Student: How does a binder hold on to a surface that mixes acidic side chains, exposed hydrophobic groups and loop backbone in need of hydrogen bonds? That is the problem at this site on 7,8-dihydroneopterin aldolase from Flavobacteriales.

The target sequence is: MGIIRVSGITVYAYHGCLEEESLIGSEYRVDVSLHCDFSSAAASDKLDETIDYVRVHEIVREQMAVRSKLLEHVGRRIIEATKAEFNMLKQVTVQVAKINPPINGMAREVSIEITG

The starting minibinder, 64 residues long, is: QVARDARRLRRALREWKRLVRRNGTQERLAKADPEELADRIIAMGPYRLRSHLQNAQRAVELEQ

Predicted structure:
Amino acid sequence: MGIIRVSGITVYAYHGCLEEESLIGSEYRVDVSLHCDFSSAAASDKLDETIDYVRVHEIVREQMAVRSKLLEHVGRRIIEATKAEFNMLKQVTVQVAKINPPINGMAREVSIEITG
Amino acid sequence: QVARDARRLRRALREWKRLVRRNGTQERLAKADPEELADRIIAMGPYRLRSHLQNAQRAVELEQ
Repeated sequence: MGIIRVSGITVYAYHGCLEEESLIGSEYRVDVSLHCDFSSAAASDKLDETIDYVRVHEIVREQMAVRSKLLEHVGRRIIEATKAEFNMLKQVTVQVAKINPPINGMAREVSIEITG
Repeated sequence: QVARDARRLRRALREWKRLVRRNGTQERLAKADPEELADRIIAMGPYRLRSHLQNAQRAVELEQ
């Protein structure tokens, strides 16, 4: 049992409930943790026996390019898309953080973390 | 400070619109009125103004 992490994925996107968010956008950070048994790939050195993390990065960018109102919604889409493509996955954890969020107060980010 | 942030926001939104039109990117901002958008954001108060300004400036940097 192991974990593959694709961390610090930086994407500019237009999520949020506010019309101004959909027009101006925000910077986002996405972190993905993929739980799977890659013991076979670790022994064989064969790429097709593990998760292609380059493809995981692409999936994240693709999902972030489709606007959602809620960060929970895009987080769920990333989990579903990743699991649909890599059936060896046991569990996926995704964090989606909106940087410099337009709230009435000082905060560097607002984030959600979802496991599925 | 609000007045300074407001002037910077108008400048950033005008530049952002100019860049998306130049680059041929089909953004909703390309069709938006930057002065109307700025007026709405300024009315939201100093924290939301600052946040949207920072994001607009970042958007300009990325569109360059």

Tutor: Each kind of surface needs its own partner. At the start, the binder's fourth helix runs past target Tyr12 and the loop from Asn100 to Met106, while its other helices meet the target helix from Glu19 to Ile24. None of these binders has been made or assayed, so every structure and binding effect is a prediction.

Student: What happens on changing the binder's alanine 59 to proline?

Tutor: That variant comes out far behind in the prediction. Binder Ala59 rests against target Tyr12, whereas with proline the complex has no reliable modelled arrangement. Proline lacks the amide hydrogen that a helix needs, so it probably disrupts the fourth helix.

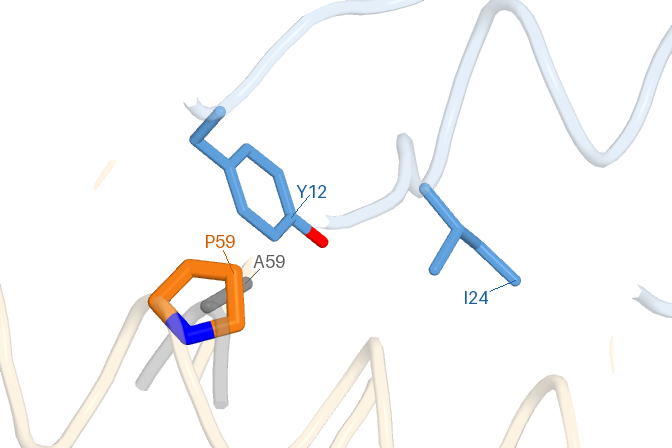
Alanine 59 to proline near target Tyr12 and Ile24, with the old side chain gray, the new one orange and target residues blue. The close-ups each come from a single predicted structure, whose polar contacts are dashed; the text follows the consensus of the predictions, so the two can differ.

Student: What about leucine 13 to phenylalanine together with asparagine 55 to glutamine?

Tutor: Predicted binding is about the same, so the starting sequence remains the working design. In the first helix, binder Phe13 touches target Ile24 as leucine does. Binder Gln55 adds hydrogen bonds to the backbone of target Glu27 and Ile99, but binder Leu37 and His52 lose some packing. The gains and losses may cancel.

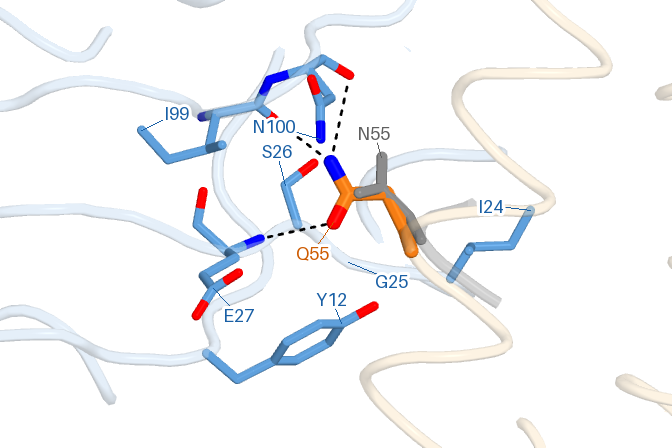
Asparagine 55 to glutamine, with target Tyr12, Ser26, Glu27, Ile99 and Asn100.

Student: And leucine 37 to valine, in the third helix?

Tutor: This is predicted to boost binding, and it becomes the working design. Leucine reaches target Glu20, Leu23 and Ile24, while valine keeps only Leu23. However, binder Gln26 and Leu29 now engage target Leu23, and binder Ile41 meets Ile24. Some contacts go, including the salt bridge from binder Arg40 to target Glu19, but the smaller side chain may let its neighbors settle better.

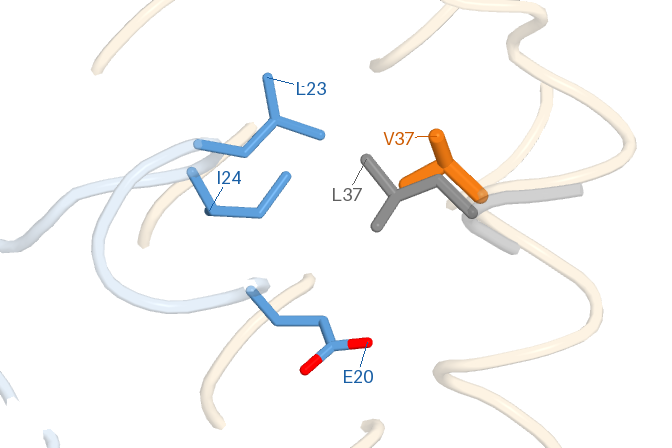
Leucine 37 to valine beside target Glu20, Leu23 and Ile24.

Student: How does histidine 52 to tyrosine fare alongside alanine 59 to valine?

Tutor: The pair comes out roughly level in the prediction and is not kept. In the fourth helix, binder His52 touches target Glu20 and Pro102, and tyrosine extends this to Glu21 and Ile24. Binder Val59 stays against target Tyr12. Binder Gln26 and Arg28 lose hydrogen bonds, which may offset the added packing.

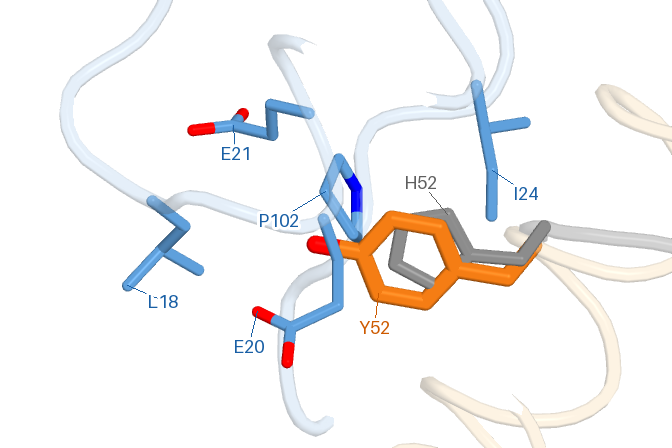
Histidine 52 to tyrosine among target Leu18, Glu20, Glu21, Ile24 and Pro102.

Student: What does histidine 52 to phenylalanine do?

Tutor: It comes out ahead in the prediction and joins Val37 in the working design. The ring keeps target Glu20 and Pro102 and adds Leu18, Glu21 and Ile24. A nonpolar ring plausibly suits this patch, since even glutamates offer hydrocarbon stems below their charged tips. Binder Trp16 also gains contact with target Tyr14.

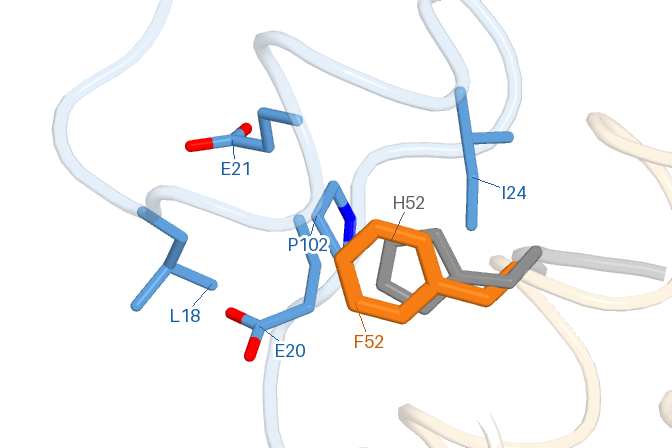
Histidine 52 to phenylalanine among target Leu18, Glu20, Glu21, Ile24 and Pro102.

Student: Suppose we change tyrosine 47 to aspartate, earlier in that helix.

Tutor: The prediction hardly moves, and tyrosine stays. Its ring lies along target Asn104, Gly105 and Met106. Aspartate gives up Met106 but forms a hydrogen bond to the Gly105 backbone, suggesting that a polar contact can stand in for some packing here.

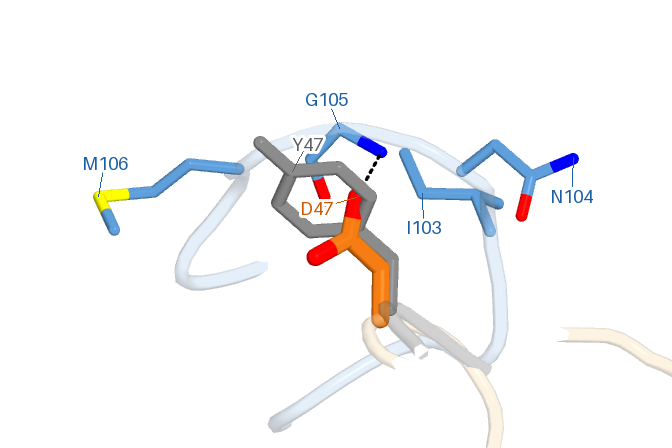
Tyrosine 47 to aspartate along the target loop from Ile103 to Met106.

Student: What of leucine 29 to phenylalanine with alanine 59 to glycine?

Tutor: Computed binding is essentially unchanged, and neither is carried forward. In the second helix, binder Phe29 leans on target Leu23, which leucine only grazes, while binder Gly59 nearly loses target Tyr12. The effects could cancel, or both could be small.

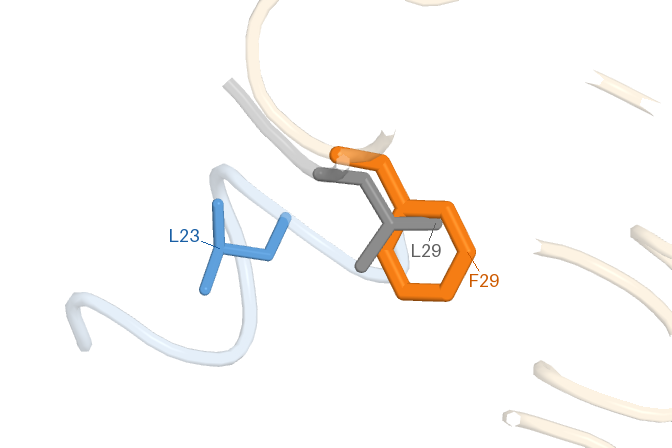
Leucine 29 to phenylalanine next to target Leu23.

Student: And leucine 62 to alanine, near the binder's C terminus?

Tutor: That substitution is predicted to diminish binding. Binder Leu62 covers part of target Tyr12, but alanine makes no lasting contact, and binder Arg58 also comes off that ring. The longer side chain probably helps shield the tyrosine from water.

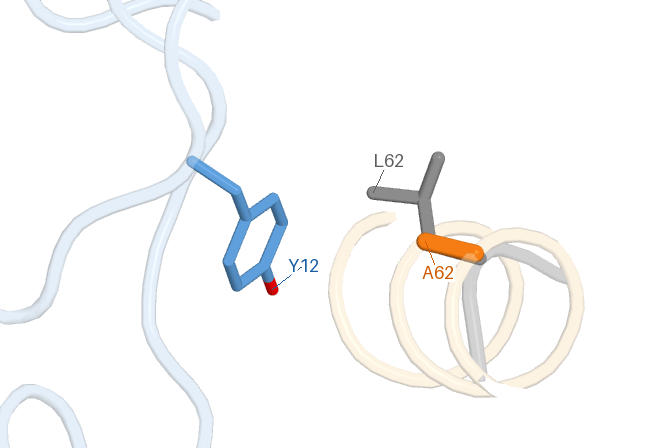
Leucine 62 to alanine near target Tyr12.

Student: How about arginine 40 to methionine, in the third helix?

Tutor: It falls behind the working design in the prediction. Binder Arg40 forms a salt bridge with target Glu20, which neutral methionine scarcely reaches. Binder Arg28 gains a salt bridge to target Glu19, but apparently this does not make up the loss.

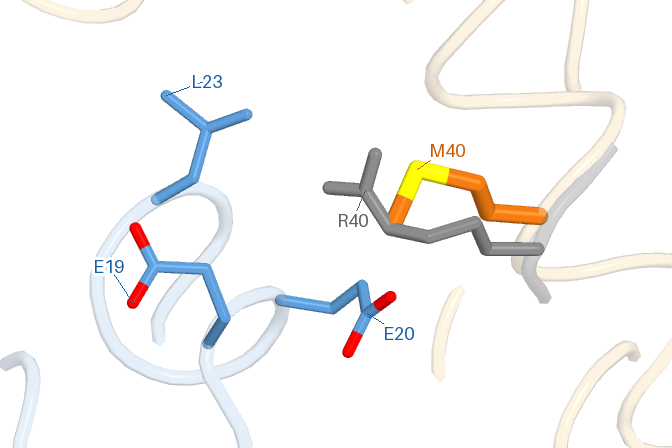
Arginine 40 to methionine, with target Glu19, Glu20 and Leu23.

Student: What follows from tyrosine 47 to threonine plus phenylalanine 52 to alanine?

Tutor: Predicted binding drops sharply. Binder Thr47 only brushes the target loop that tyrosine lies along, and binder Ala52 keeps just a faint touch on target Ile24 out of the ring's whole patch. Lost packing is the likely cause, though this variant alone cannot divide the blame.

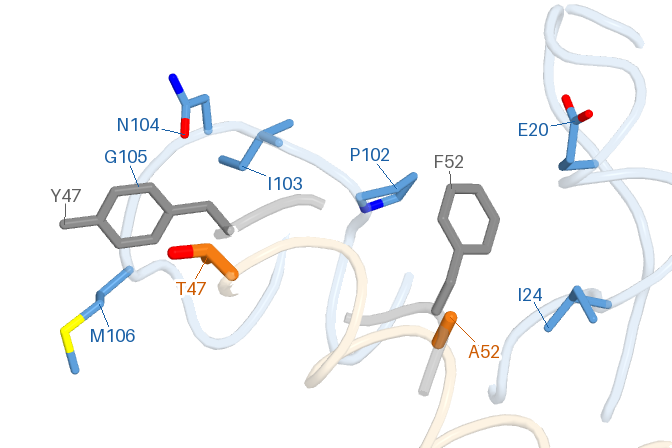
Phenylalanine 52 to alanine and tyrosine 47 to threonine, with target Glu20, Ile24 and Pro102 through Met106.

Student: And leucine 13 to tyrosine with arginine 28 to lysine?

Tutor: Together they are predicted to diminish binding. Binder Tyr13 loses leucine's contact with target Ile24 and only skims Leu23. In the second helix, binder Lys28 retains arginine's hydrogen bond to target Ser22 and its contact with Leu23. That points toward position 13, without isolating it.

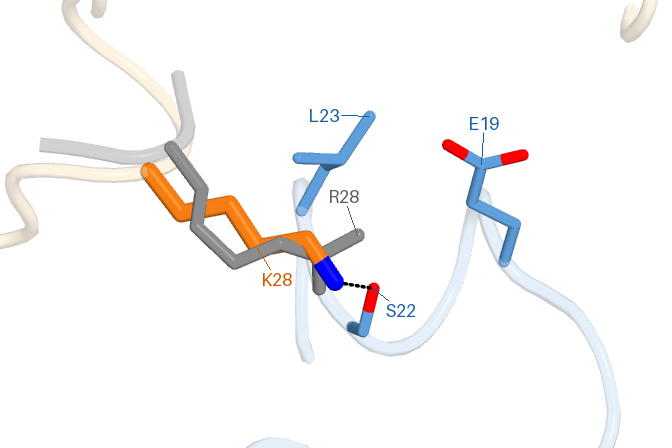
Arginine 28 to lysine near target Glu19, Ser22 and Leu23.

Student: What about leucine 29 to methionine with serine 51 to alanine?

Tutor: This variant comes out ahead in the prediction, and both substitutions enter the working design. Binder Met29 settles against target Leu23, where leucine makes little contact. In the fourth helix, binder Ala51 gives up serine's hydrogen bonds to the backbone of target Asn100 and Pro101, yet stays on Pro102 and bonds to Asn100 through its own backbone. Binder Gln54 and Asn55 also gain hydrogen bonds to target Asn100. Either substitution, or both, could be responsible.

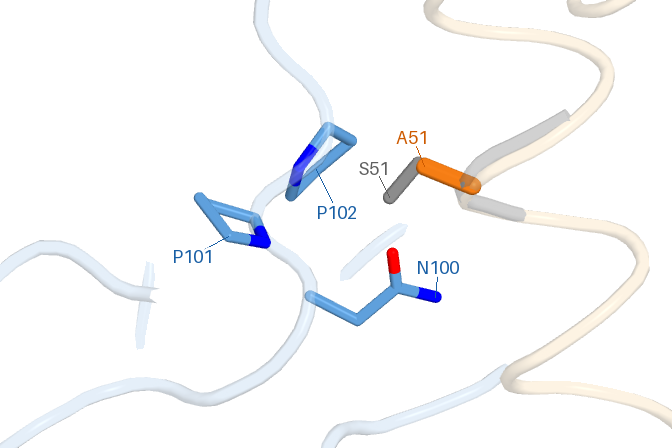
Serine 51 to alanine beside target Asn100, Pro101 and Pro102.

Student: How does phenylalanine 52 to tryptophan compare?

Tutor: It is predicted to diminish binding greatly. Tryptophan keeps most of phenylalanine's partners but loses target Leu18, and binder Arg48 and Asn55 lose their hydrogen bonds to the backbone of target Pro102 and Asn100, respectively. The bulkier ring may push the helix away from that loop.

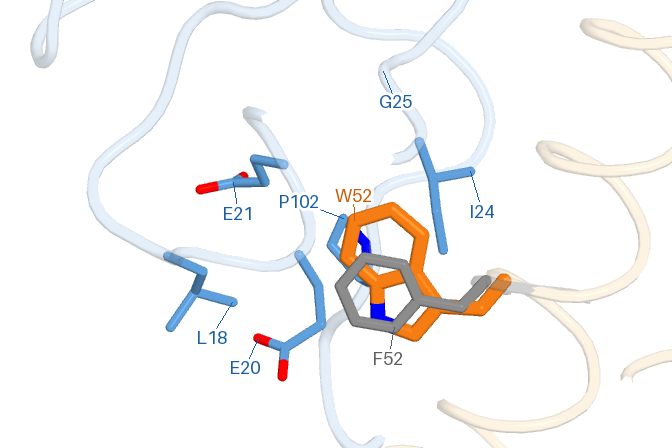
Phenylalanine 52 to tryptophan among target Leu18, Glu20, Glu21, Ile24 and Pro102.

Student: And asparagine 55 to arginine?

Tutor: The prediction puts it far behind. Arginine gains a salt bridge with target Glu21 and still bonds to Ser26 and the Asn100 backbone. However, the hydrogen bonds from binder Asn55 to target Tyr12 and the Asn100 side chain disappear, and binder Trp16 loses its hold on target Tyr14 and Leu23. A long, charged residue seems to disturb a network that an amide fits.

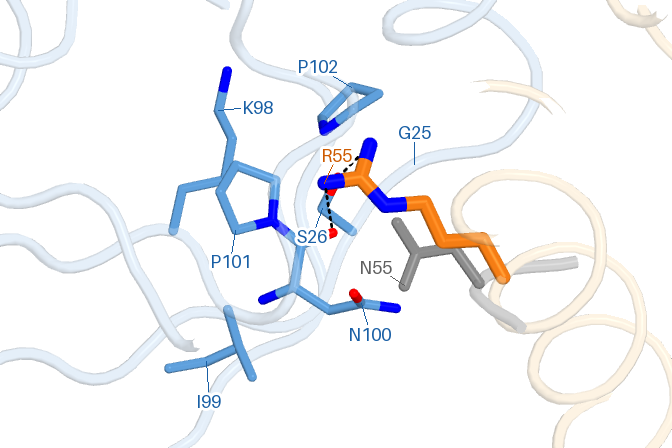
Asparagine 55 to arginine, with target Gly25, Ser26 and Lys98 through Pro102.

Student: What happens with valine 37 to alanine and phenylalanine 52 to methionine?

Tutor: Modelled binding is much weaker. Binder Ala37 hardly reaches target Leu23, valine's partner, while binder Met52 keeps target Glu20, Ile24 and Pro102 but loses Leu18 and Glu21. Packing thins at both positions, so both may contribute.

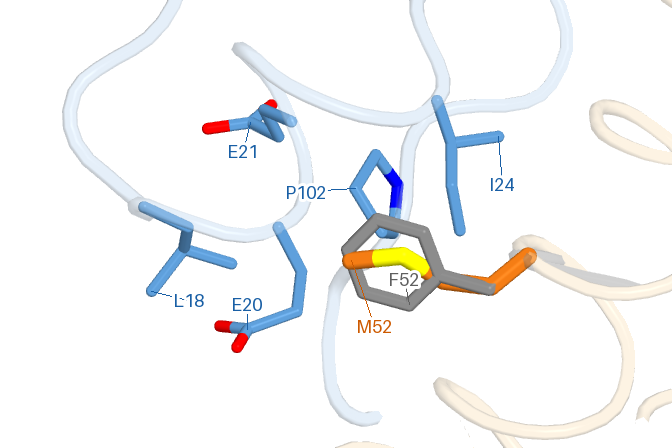
Phenylalanine 52 to methionine among target Leu18, Glu20, Glu21, Ile24 and Pro102.

Student: What about phenylalanine 52 to alanine by itself?

Tutor: It comes out far behind in the prediction. Contacts with target Leu18, Glu20, Glu21 and Pro102 vanish, leaving a glancing one with Ile24. Binder Tyr47 is still present here, so removing the Phe52 ring is enough to cause a large predicted loss.

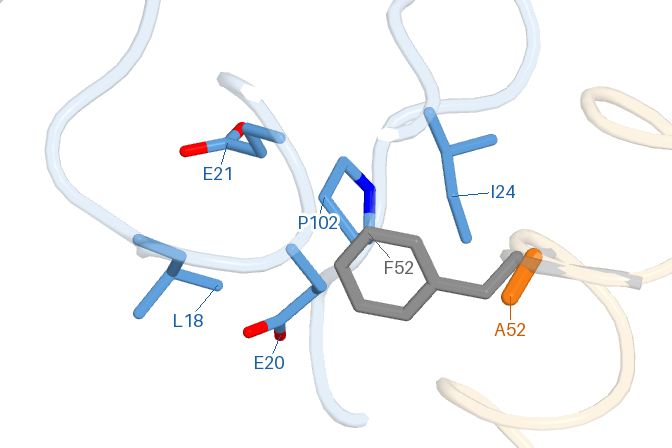
Phenylalanine 52 to alanine, with target Leu18, Glu20, Glu21, Ile24 and Pro102.

Student: And valine 37 to isoleucine with tyrosine 47 to proline?

Tutor: The pair is predicted to diminish binding. Binder Ile37 still meets target Leu23, but binder Met29 and Ala32 lose it, perhaps through crowding. Binder Pro47 keeps target Asn104 and Gly105 but loses Met106. The effects of the two substitutions cannot be separated.

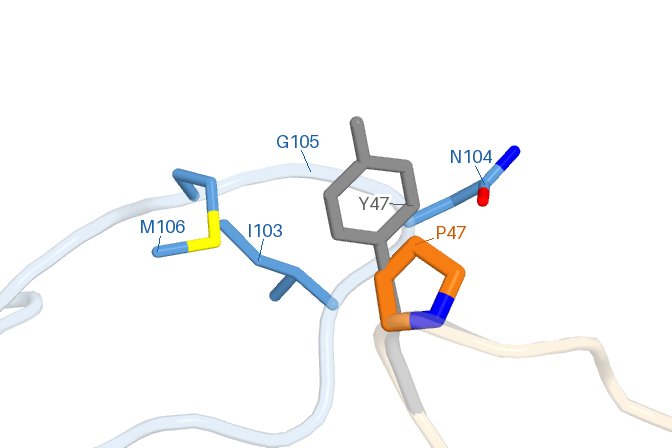
Tyrosine 47 to proline along target Ile103 through Met106.

Student: Which design is best overall?

Tutor: It is the one combining leucine 37 to valine, histidine 52 to phenylalanine, leucine 29 to methionine and serine 51 to alanine. It comes out far ahead of the start in the prediction, with a confidently modelled interface.

Its sequence is: QVARDARRLRRALREWKRLVRRNGTQERMAKADPEEVADRIIAMGPYRLRAFLQNAQRAVELEQ

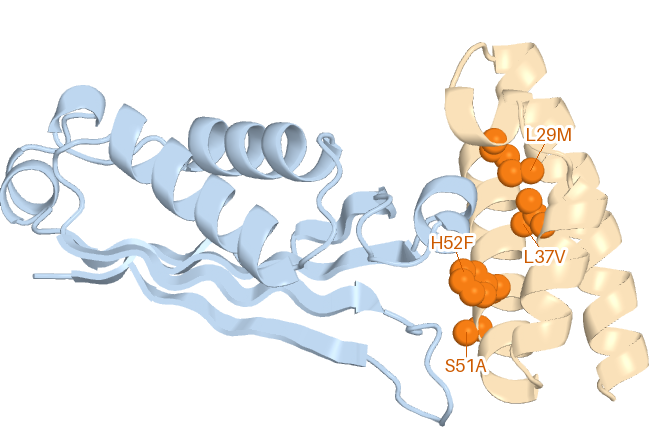
The whole final complex, with the target pale blue, the binder pale orange and side chains that differ from the start as orange spheres.

Student: So what does this target want from a binder?

Tutor: The predictions favor phenylalanine at binder position 52, bridging the target helix and Pro102. Alanine and tryptophan both do far worse there, so fit seems to matter more than bulk. Around target Leu23 they favor a compact valine at binder position 37, and binder Met29, whose benefit is seen only together with Ala51. They also favor binder Leu62 against target Tyr12, a positive charge at binder position 40 facing target Glu20, and an amide at binder position 55 bonding to target Asn100. Binder position 47 accepts either tyrosine or aspartate.

On the binder, they argue against proline at 59, arginine at 55, trimming Leu62 and neutralizing Arg40. A new contact is best judged together with what its neighbors lose.